# Reading the R55 site: what a four-helix minibinder wants from its target

One arginine gives this site its character. It sits on a helix of the target, offers a positive charge, and has greasy and polar neighbors within reach. The target is an isochorismatase-like domain-containing protein from Pseudomonadota; the binder is a 64-residue minibinder built from four helices.

Target sequence: MSHILPAHVQQRIESKRGSCPVHAQFAARHTAVLVIDMQCYYASRIAGIDAIVPRIQQLCDTLRGRGATVVWLMNTLERDGVDLWPAYHAGFFDAAAALEHRRGLASGSAGHALIDGLQRDARDPVIEKTRFSAFAPGSSVLADVLAARQIDNLLITGVATNVCCESTARDAMMRDYRVAIVSDATAAVTPEDHVNGLSTLASCFADVVTSTEVVARLIQG

Starting binder sequence: GSDFTKSAAEITEQPEFVELADEFFDTGDKEALIELIEEMIEYFEEEGNEESAANYQAWLDSLQ

The arginine is the target's R55. Binder residues D22 and D26 form salt bridges with it, while F25 lies against it and shares a backbone-to-backbone hydrogen bond. F25 also reaches the target's Q58, L59, S211 and V215. Further along, the binder's N55, Y56 and W59 cover the target's R66 and the loop around I219.

Nothing here was measured in a lab: the structures and the effects alike are computed by a structure prediction model. Each design below changes the incumbent, meaning the best binder so far.

## Helix 1 and the center of helix 2

Adding T12→R to the binder should make binding much weaker, so the incumbent stays. T12, on helix 1, rests against the target's T212 and E213. With arginine there, the model finds no placement it trusts. A positive charge near E213 might sound attractive, but the side chain is also far larger than threonine, and that bulk is the likelier problem.

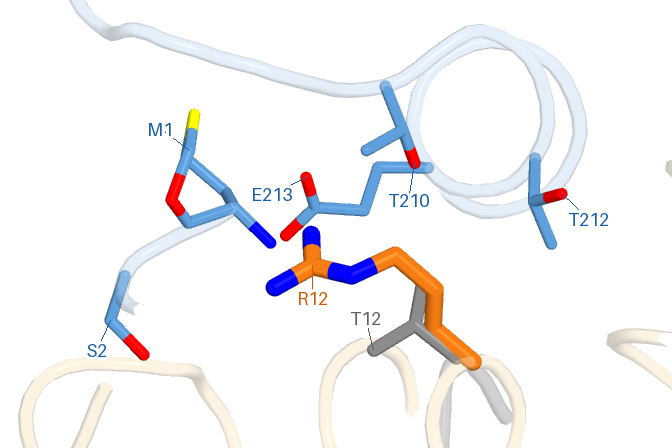
The T12→R substitution near the target's T212 and E213, with the old side chain in gray, the new one in orange and the target's residues in blue. Only one of the repeated predictions is pictured each time, with dashes for its possible hydrogen bonds; some don't hold up in repeat predictions, and the text doesn't count them.

Should F25→K/E51→T be adopted, the target is predicted to be held far more weakly; the incumbent is kept. F25 is the helix 2 ring lying over R55, Q58, L59, S211 and V215, whereas E51 on helix 4 has no steady contact with the target. The predicted complex loses its definition. Lysine puts a positive charge beside R55, a plausible cause, though the two changes were not separated.

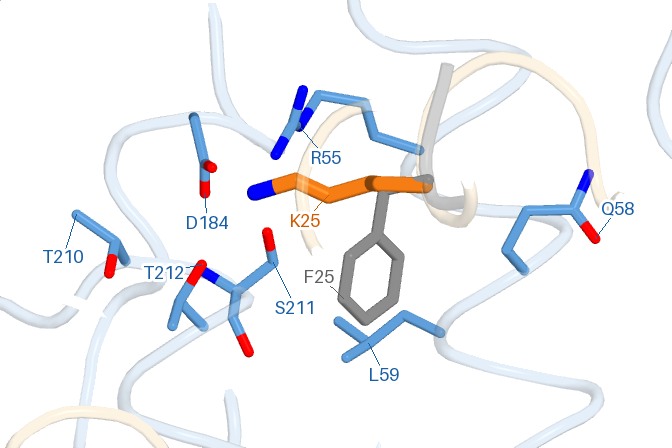
The F25→K substitution beside the target's R55, Q58, L59 and S211.

## Helix 4 and the R66–Q220 edge

The way I see it, S52→N/N55→D is a gain for binding, as predicted, and it becomes the new incumbent. Both residues are on helix 4. N55 had hydrogen-bonded to the target's R66 and to the backbone of I219. D55 instead makes a salt bridge with R66 and bonds to the backbone of Q220, still resting on I219. N52 only grazes Q25 and I219, and the binder's Y56 now reaches L218. A negative charge facing R66 probably helps, but the pair shares the credit.

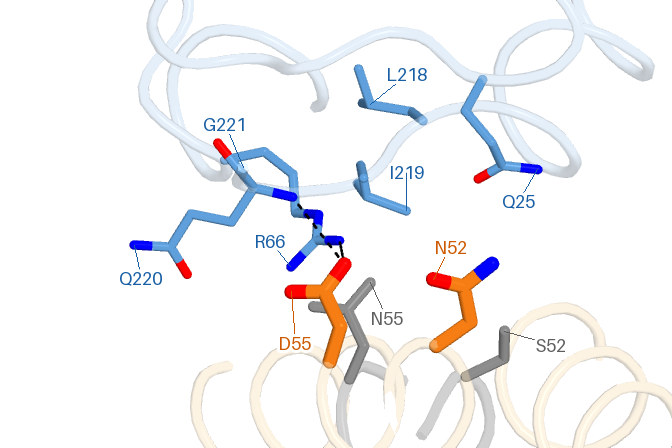
The S52→N and N55→D substitutions near the target's Q25, R66, I219 and Q220.

## Helix 1 again, then R55 and A216

Adding K6→A to the binder should make binding tighter, and this design is carried forward. K6 is on helix 1 and has no steady contact with the target; neither does A6. The substitution swaps a long, charged side chain for a small, neutral one, but the contacts offer no explanation for the predicted gain.

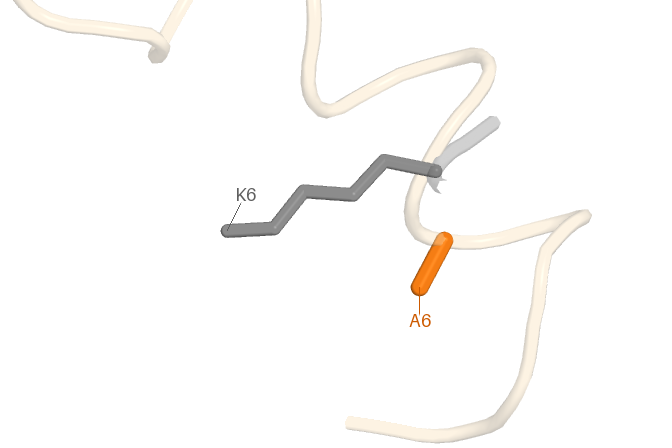
The K6→A substitution on helix 1, with no target residue close enough to be drawn.

Should D22→Q/M40→L be adopted, the target is expected to be held much more weakly, and the incumbent remains. D22 on helix 2 had a salt bridge with R55; neutral Q22 merely brushes it. On helix 3, L40 rests on the target's A216 just as M40 did. Y56 shifts from L218 to I219, W59 lets go of L218, and the binder's A8 picks up A216. The lost charge pairing is the natural suspect, though leucine may contribute.

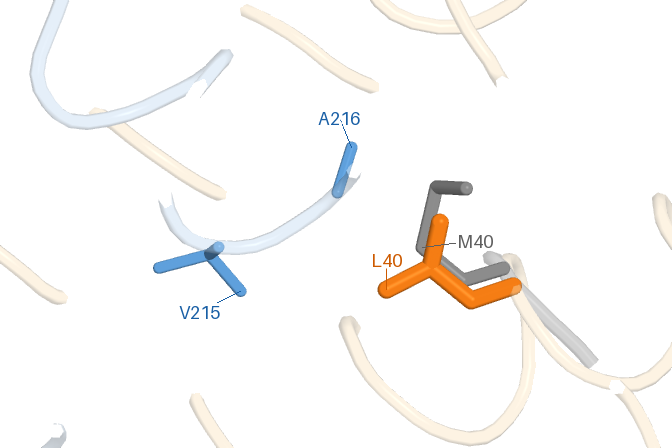
The M40→L substitution near the target's V215 and A216.

The way I see it, F25→L is a large predicted loss for binding; the incumbent is unchanged. This time position 25 changes alone. Phenylalanine had been touching R55, Q58, L59, S211 and V215, and with leucine the model cannot commit to an arrangement. Leucine is greasy too, so greasiness by itself seems not to be enough; the broad aromatic ring appears to matter.

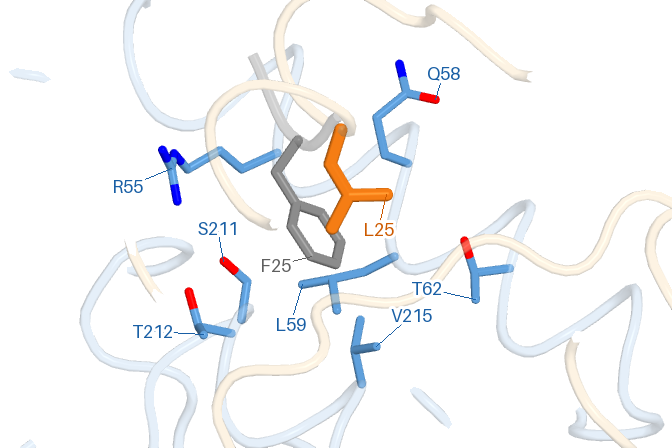
The F25→L substitution near the target's R55, Q58, L59, S211 and V215.

## The rings facing T212 and Q58

Adding F17→H/F24→L to the binder should make binding much weaker, leaving the incumbent in place. Both residues are on helix 2: F17 lies against the target's T212, F24 against Q58. After the change, neither contact can be read from a trustworthy structure. Histidine is more polar than phenylalanine and leucine lacks a ring, so either could be to blame.

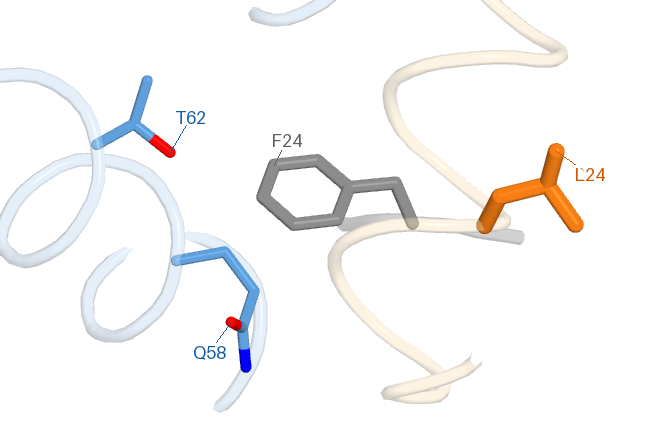
The F24→L substitution near the target's Q58 and T62.

Should F17→Q be adopted, the target is predicted to be held far more weakly, so the incumbent stands. Here the T212 contact is tested by itself. Glutamine is polar and has no ring, and the modelled complex becomes uncertain. Losing a greasy aromatic surface is the simplest reading.

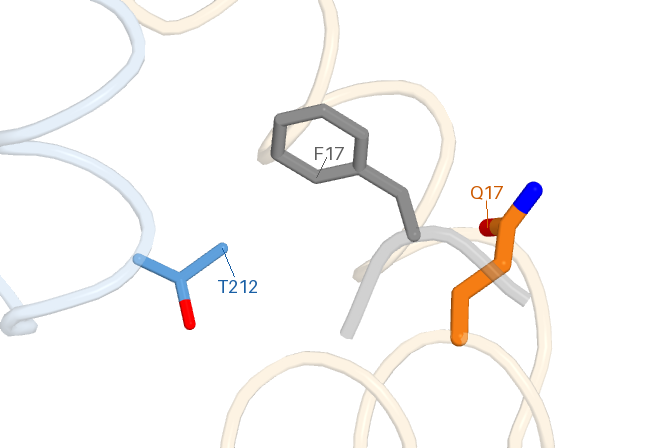
The F17→Q substitution beside the target's T212.

The way I see it, F24→I is a severe loss for binding, at least as predicted, and it is not carried forward. F24 had covered Q58; isoleucine leaves no dependable pose to inspect. It keeps the greasy character but not the flat ring, which suggests that the ring is what this position needs.

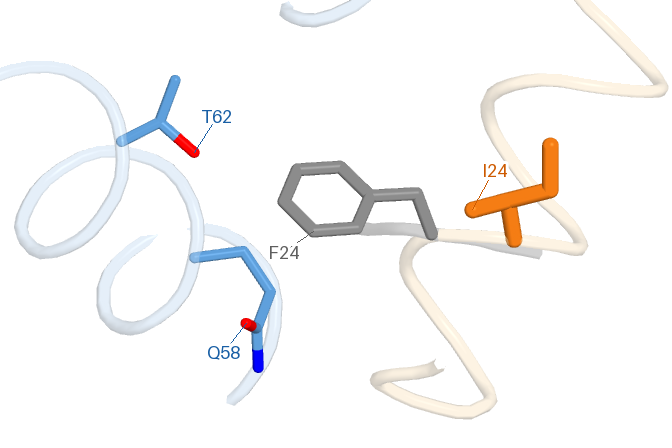
The F24→I substitution near the target's Q58 and T62.

Adding F17→V/F25→Y to the binder should make binding much weaker, and the incumbent holds its place. V17 is smaller than the ring that met T212. Y25 keeps its ring but adds a polar hydroxyl where F25 had touched R55, Q58, L59, S211 and V215. The model again fails to settle on a complex, and the two effects cannot be told apart.

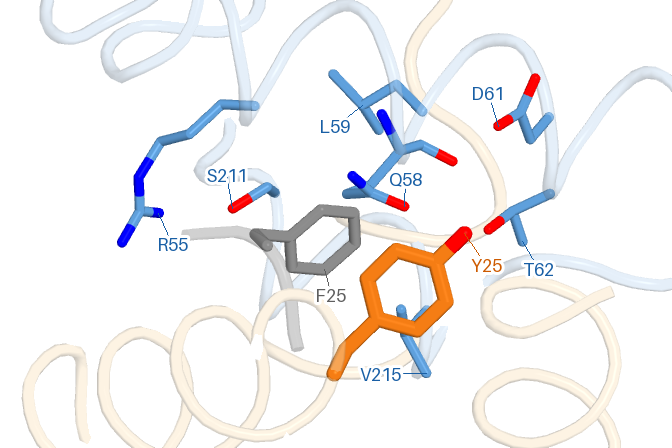
The F25→Y substitution near the target's R55, Q58, L59, S211 and V215.

Should F17→M be adopted, the target is expected to be held much more weakly; the incumbent persists. Methionine is greasy and flexible, yet it makes no steady contact where phenylalanine met T212. The whole binder shifts, losing N52's hydrogen bond to Q25 and W59's contact with L218. A ring at position 17 seems hard to replace.

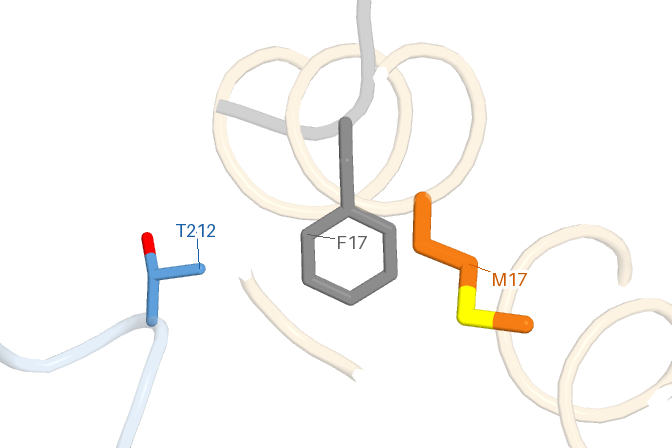
The F17→M substitution beside the target's T212.

## The loop by Q58

The way I see it, G28→N is a large loss for binding in the prediction, and the incumbent is retained. G28 sits in a binder loop and only grazes Q58. N28 hydrogen-bonds to Q58 and rests against it, so the local contact looks richer. W59 loses L218, but that alone hardly accounts for so large a drop. The contacts leave this result mostly unexplained.

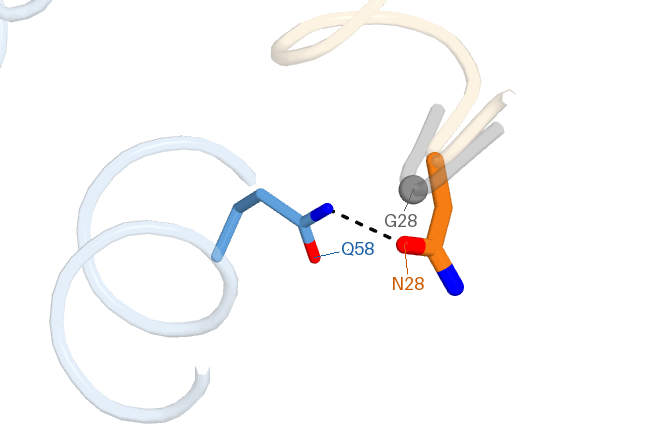
The G28→N substitution beside the target's Q58.

## Residues away from the target

Adding S2→V to the binder should make binding tighter, and this version becomes the incumbent. Residue 2 is in the binder's leading loop and has no steady target contact before or after. Elsewhere, F17 now also touches A216, while D22 comes near the target's D184, a pairing of like charges that should not help. How a greasier residue 2 leads to the gain is unclear.

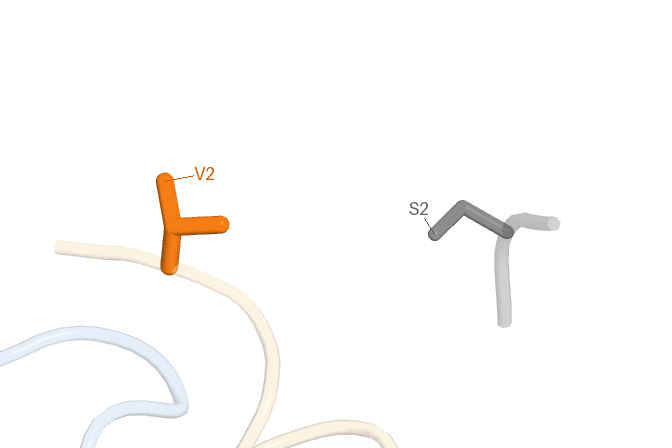
The S2→V substitution in the binder's leading loop, with no target residue close enough to be drawn.

Should D3→E/E39→Q be adopted, the target is predicted to be held about equally tightly, and the incumbent is kept. D3 is in the same loop and E39 is on helix 3; neither residue, old or new, steadily touches the target. One change preserves the negative charge and the other removes it, with no visible consequence at the interface.

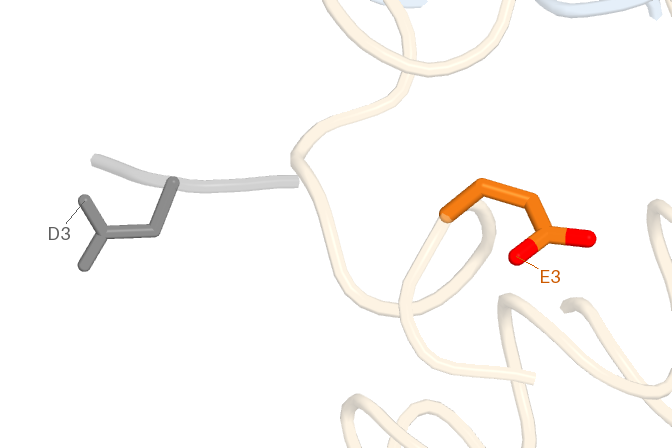
The D3→E substitution in the leading loop, with no target residue close enough to be drawn.

The way I see it, I34→K is a big predicted loss for binding, and the incumbent stays put. I34 is on helix 3 and does not touch the target, nor does K34. Still, F17 loses A216 and F25 loses its backbone hydrogen bond with R55; D22 also moves away from D184. Replacing a greasy residue with a charged one may disturb the binder itself, though the contacts cannot confirm it.

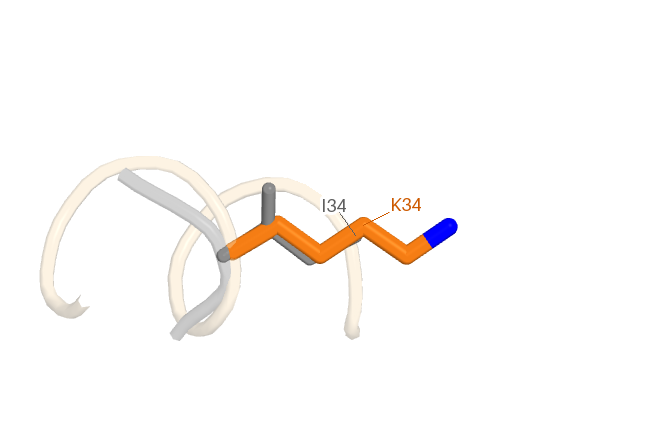
The I34→K substitution on helix 3, with no target residue close enough to be drawn.

## Helix 3 over V215 and A216

Adding M40→Y to the binder should make binding much weaker, so the incumbent is untouched. M40 rests on A216, but Y40 finds no steady partner on the target. The binder shifts, and D55 loses both its salt bridge with R66 and its contact with I219, while N52 loses Q25. Tyrosine's larger, more polar side chain probably suits this spot poorly.

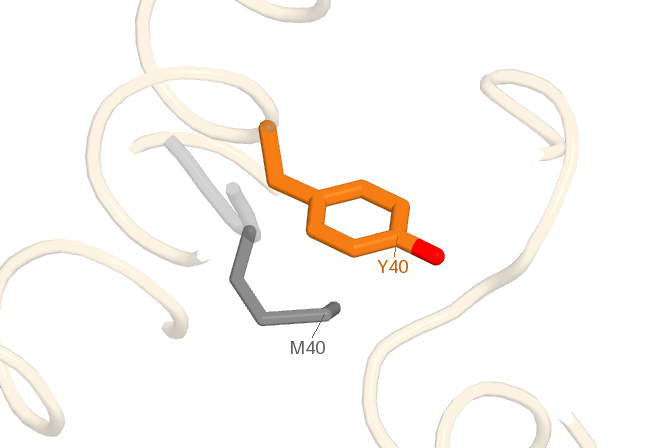
The M40→Y substitution on helix 3, with no target residue close enough to be drawn.

Should L36→A/N52→D be adopted, the target is expected to be held far more weakly, and the incumbent survives. L36, on helix 3, had lightly touched V215; A36 does not. At position 52, aspartate keeps the hydrogen bond to Q25. F17 gains V215 and D22 gains a hydrogen bond to T212, but T12 loses T212 and D55 loses its backbone hydrogen bond to R66. Alanine's smaller greasy surface may matter, but the pair leaves this open.

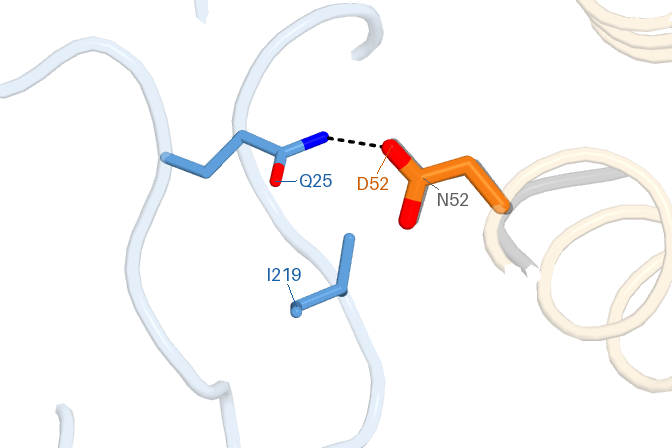
The N52→D substitution near the target's Q25 and I219.

## The design that comes out ahead

The best design carries S2→V, K6→A, S52→N and N55→D, and its predicted binding is far better than the starting binder's.

Final binder sequence: GVDFTASAAEITEQPEFVELADEFFDTGDKEALIELIEEMIEYFEEEGNEENAADYQAWLDSLQ

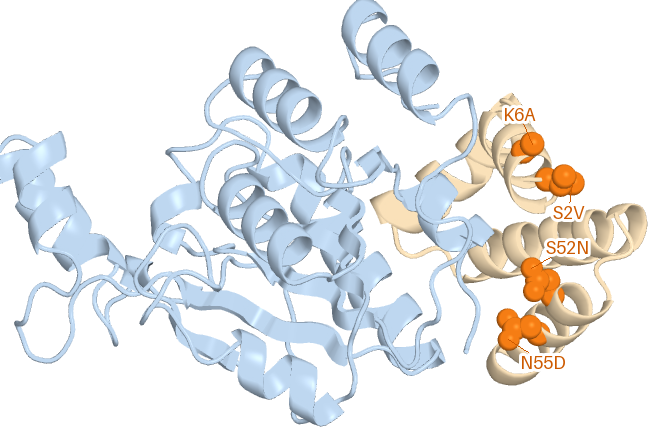
The whole final complex, with the target in pale blue, the binder in pale orange and the side chains that differ from the start as orange spheres.

## What this target wants from a binder

The predictions favor three phenylalanines on helix 2. F25 covers the ground around R55, F24 meets Q58, and F17 meets T212 and A216. Leucine at 25, isoleucine at 24, and glutamine or methionine at 17 each fail alone, so a greasy side chain without the ring is a poor substitute. Tyrosine at 25 was tried only alongside another change, so its hydroxyl is a doubtful choice, not a proven fault.

Around the rings, the target's arginines call for acids. D22 and D26 pair with R55, and D55 pairs with R66. The support is suggestive: D22 and D55 changed only in company, and D26 never changed. Asparagine at 52 can reach Q25, but its own share of the gain is unknown.

Keep the T212 and E213 contact compact, since arginine at 12 is predicted to be very costly. Keep methionine at 40 over A216: tyrosine fails there alone, while leucine's part is unresolved. Leave G28 alone, even though asparagine makes more contact with Q58. Y56 and W59 span the V215–L218 stretch in the final model, but neither was varied.

Finally, look beyond the interface. Valine at 2 and alanine at 6 are favored without touching the target, while lysine at 34 is strongly disfavored. Counting contacts alone would miss all three.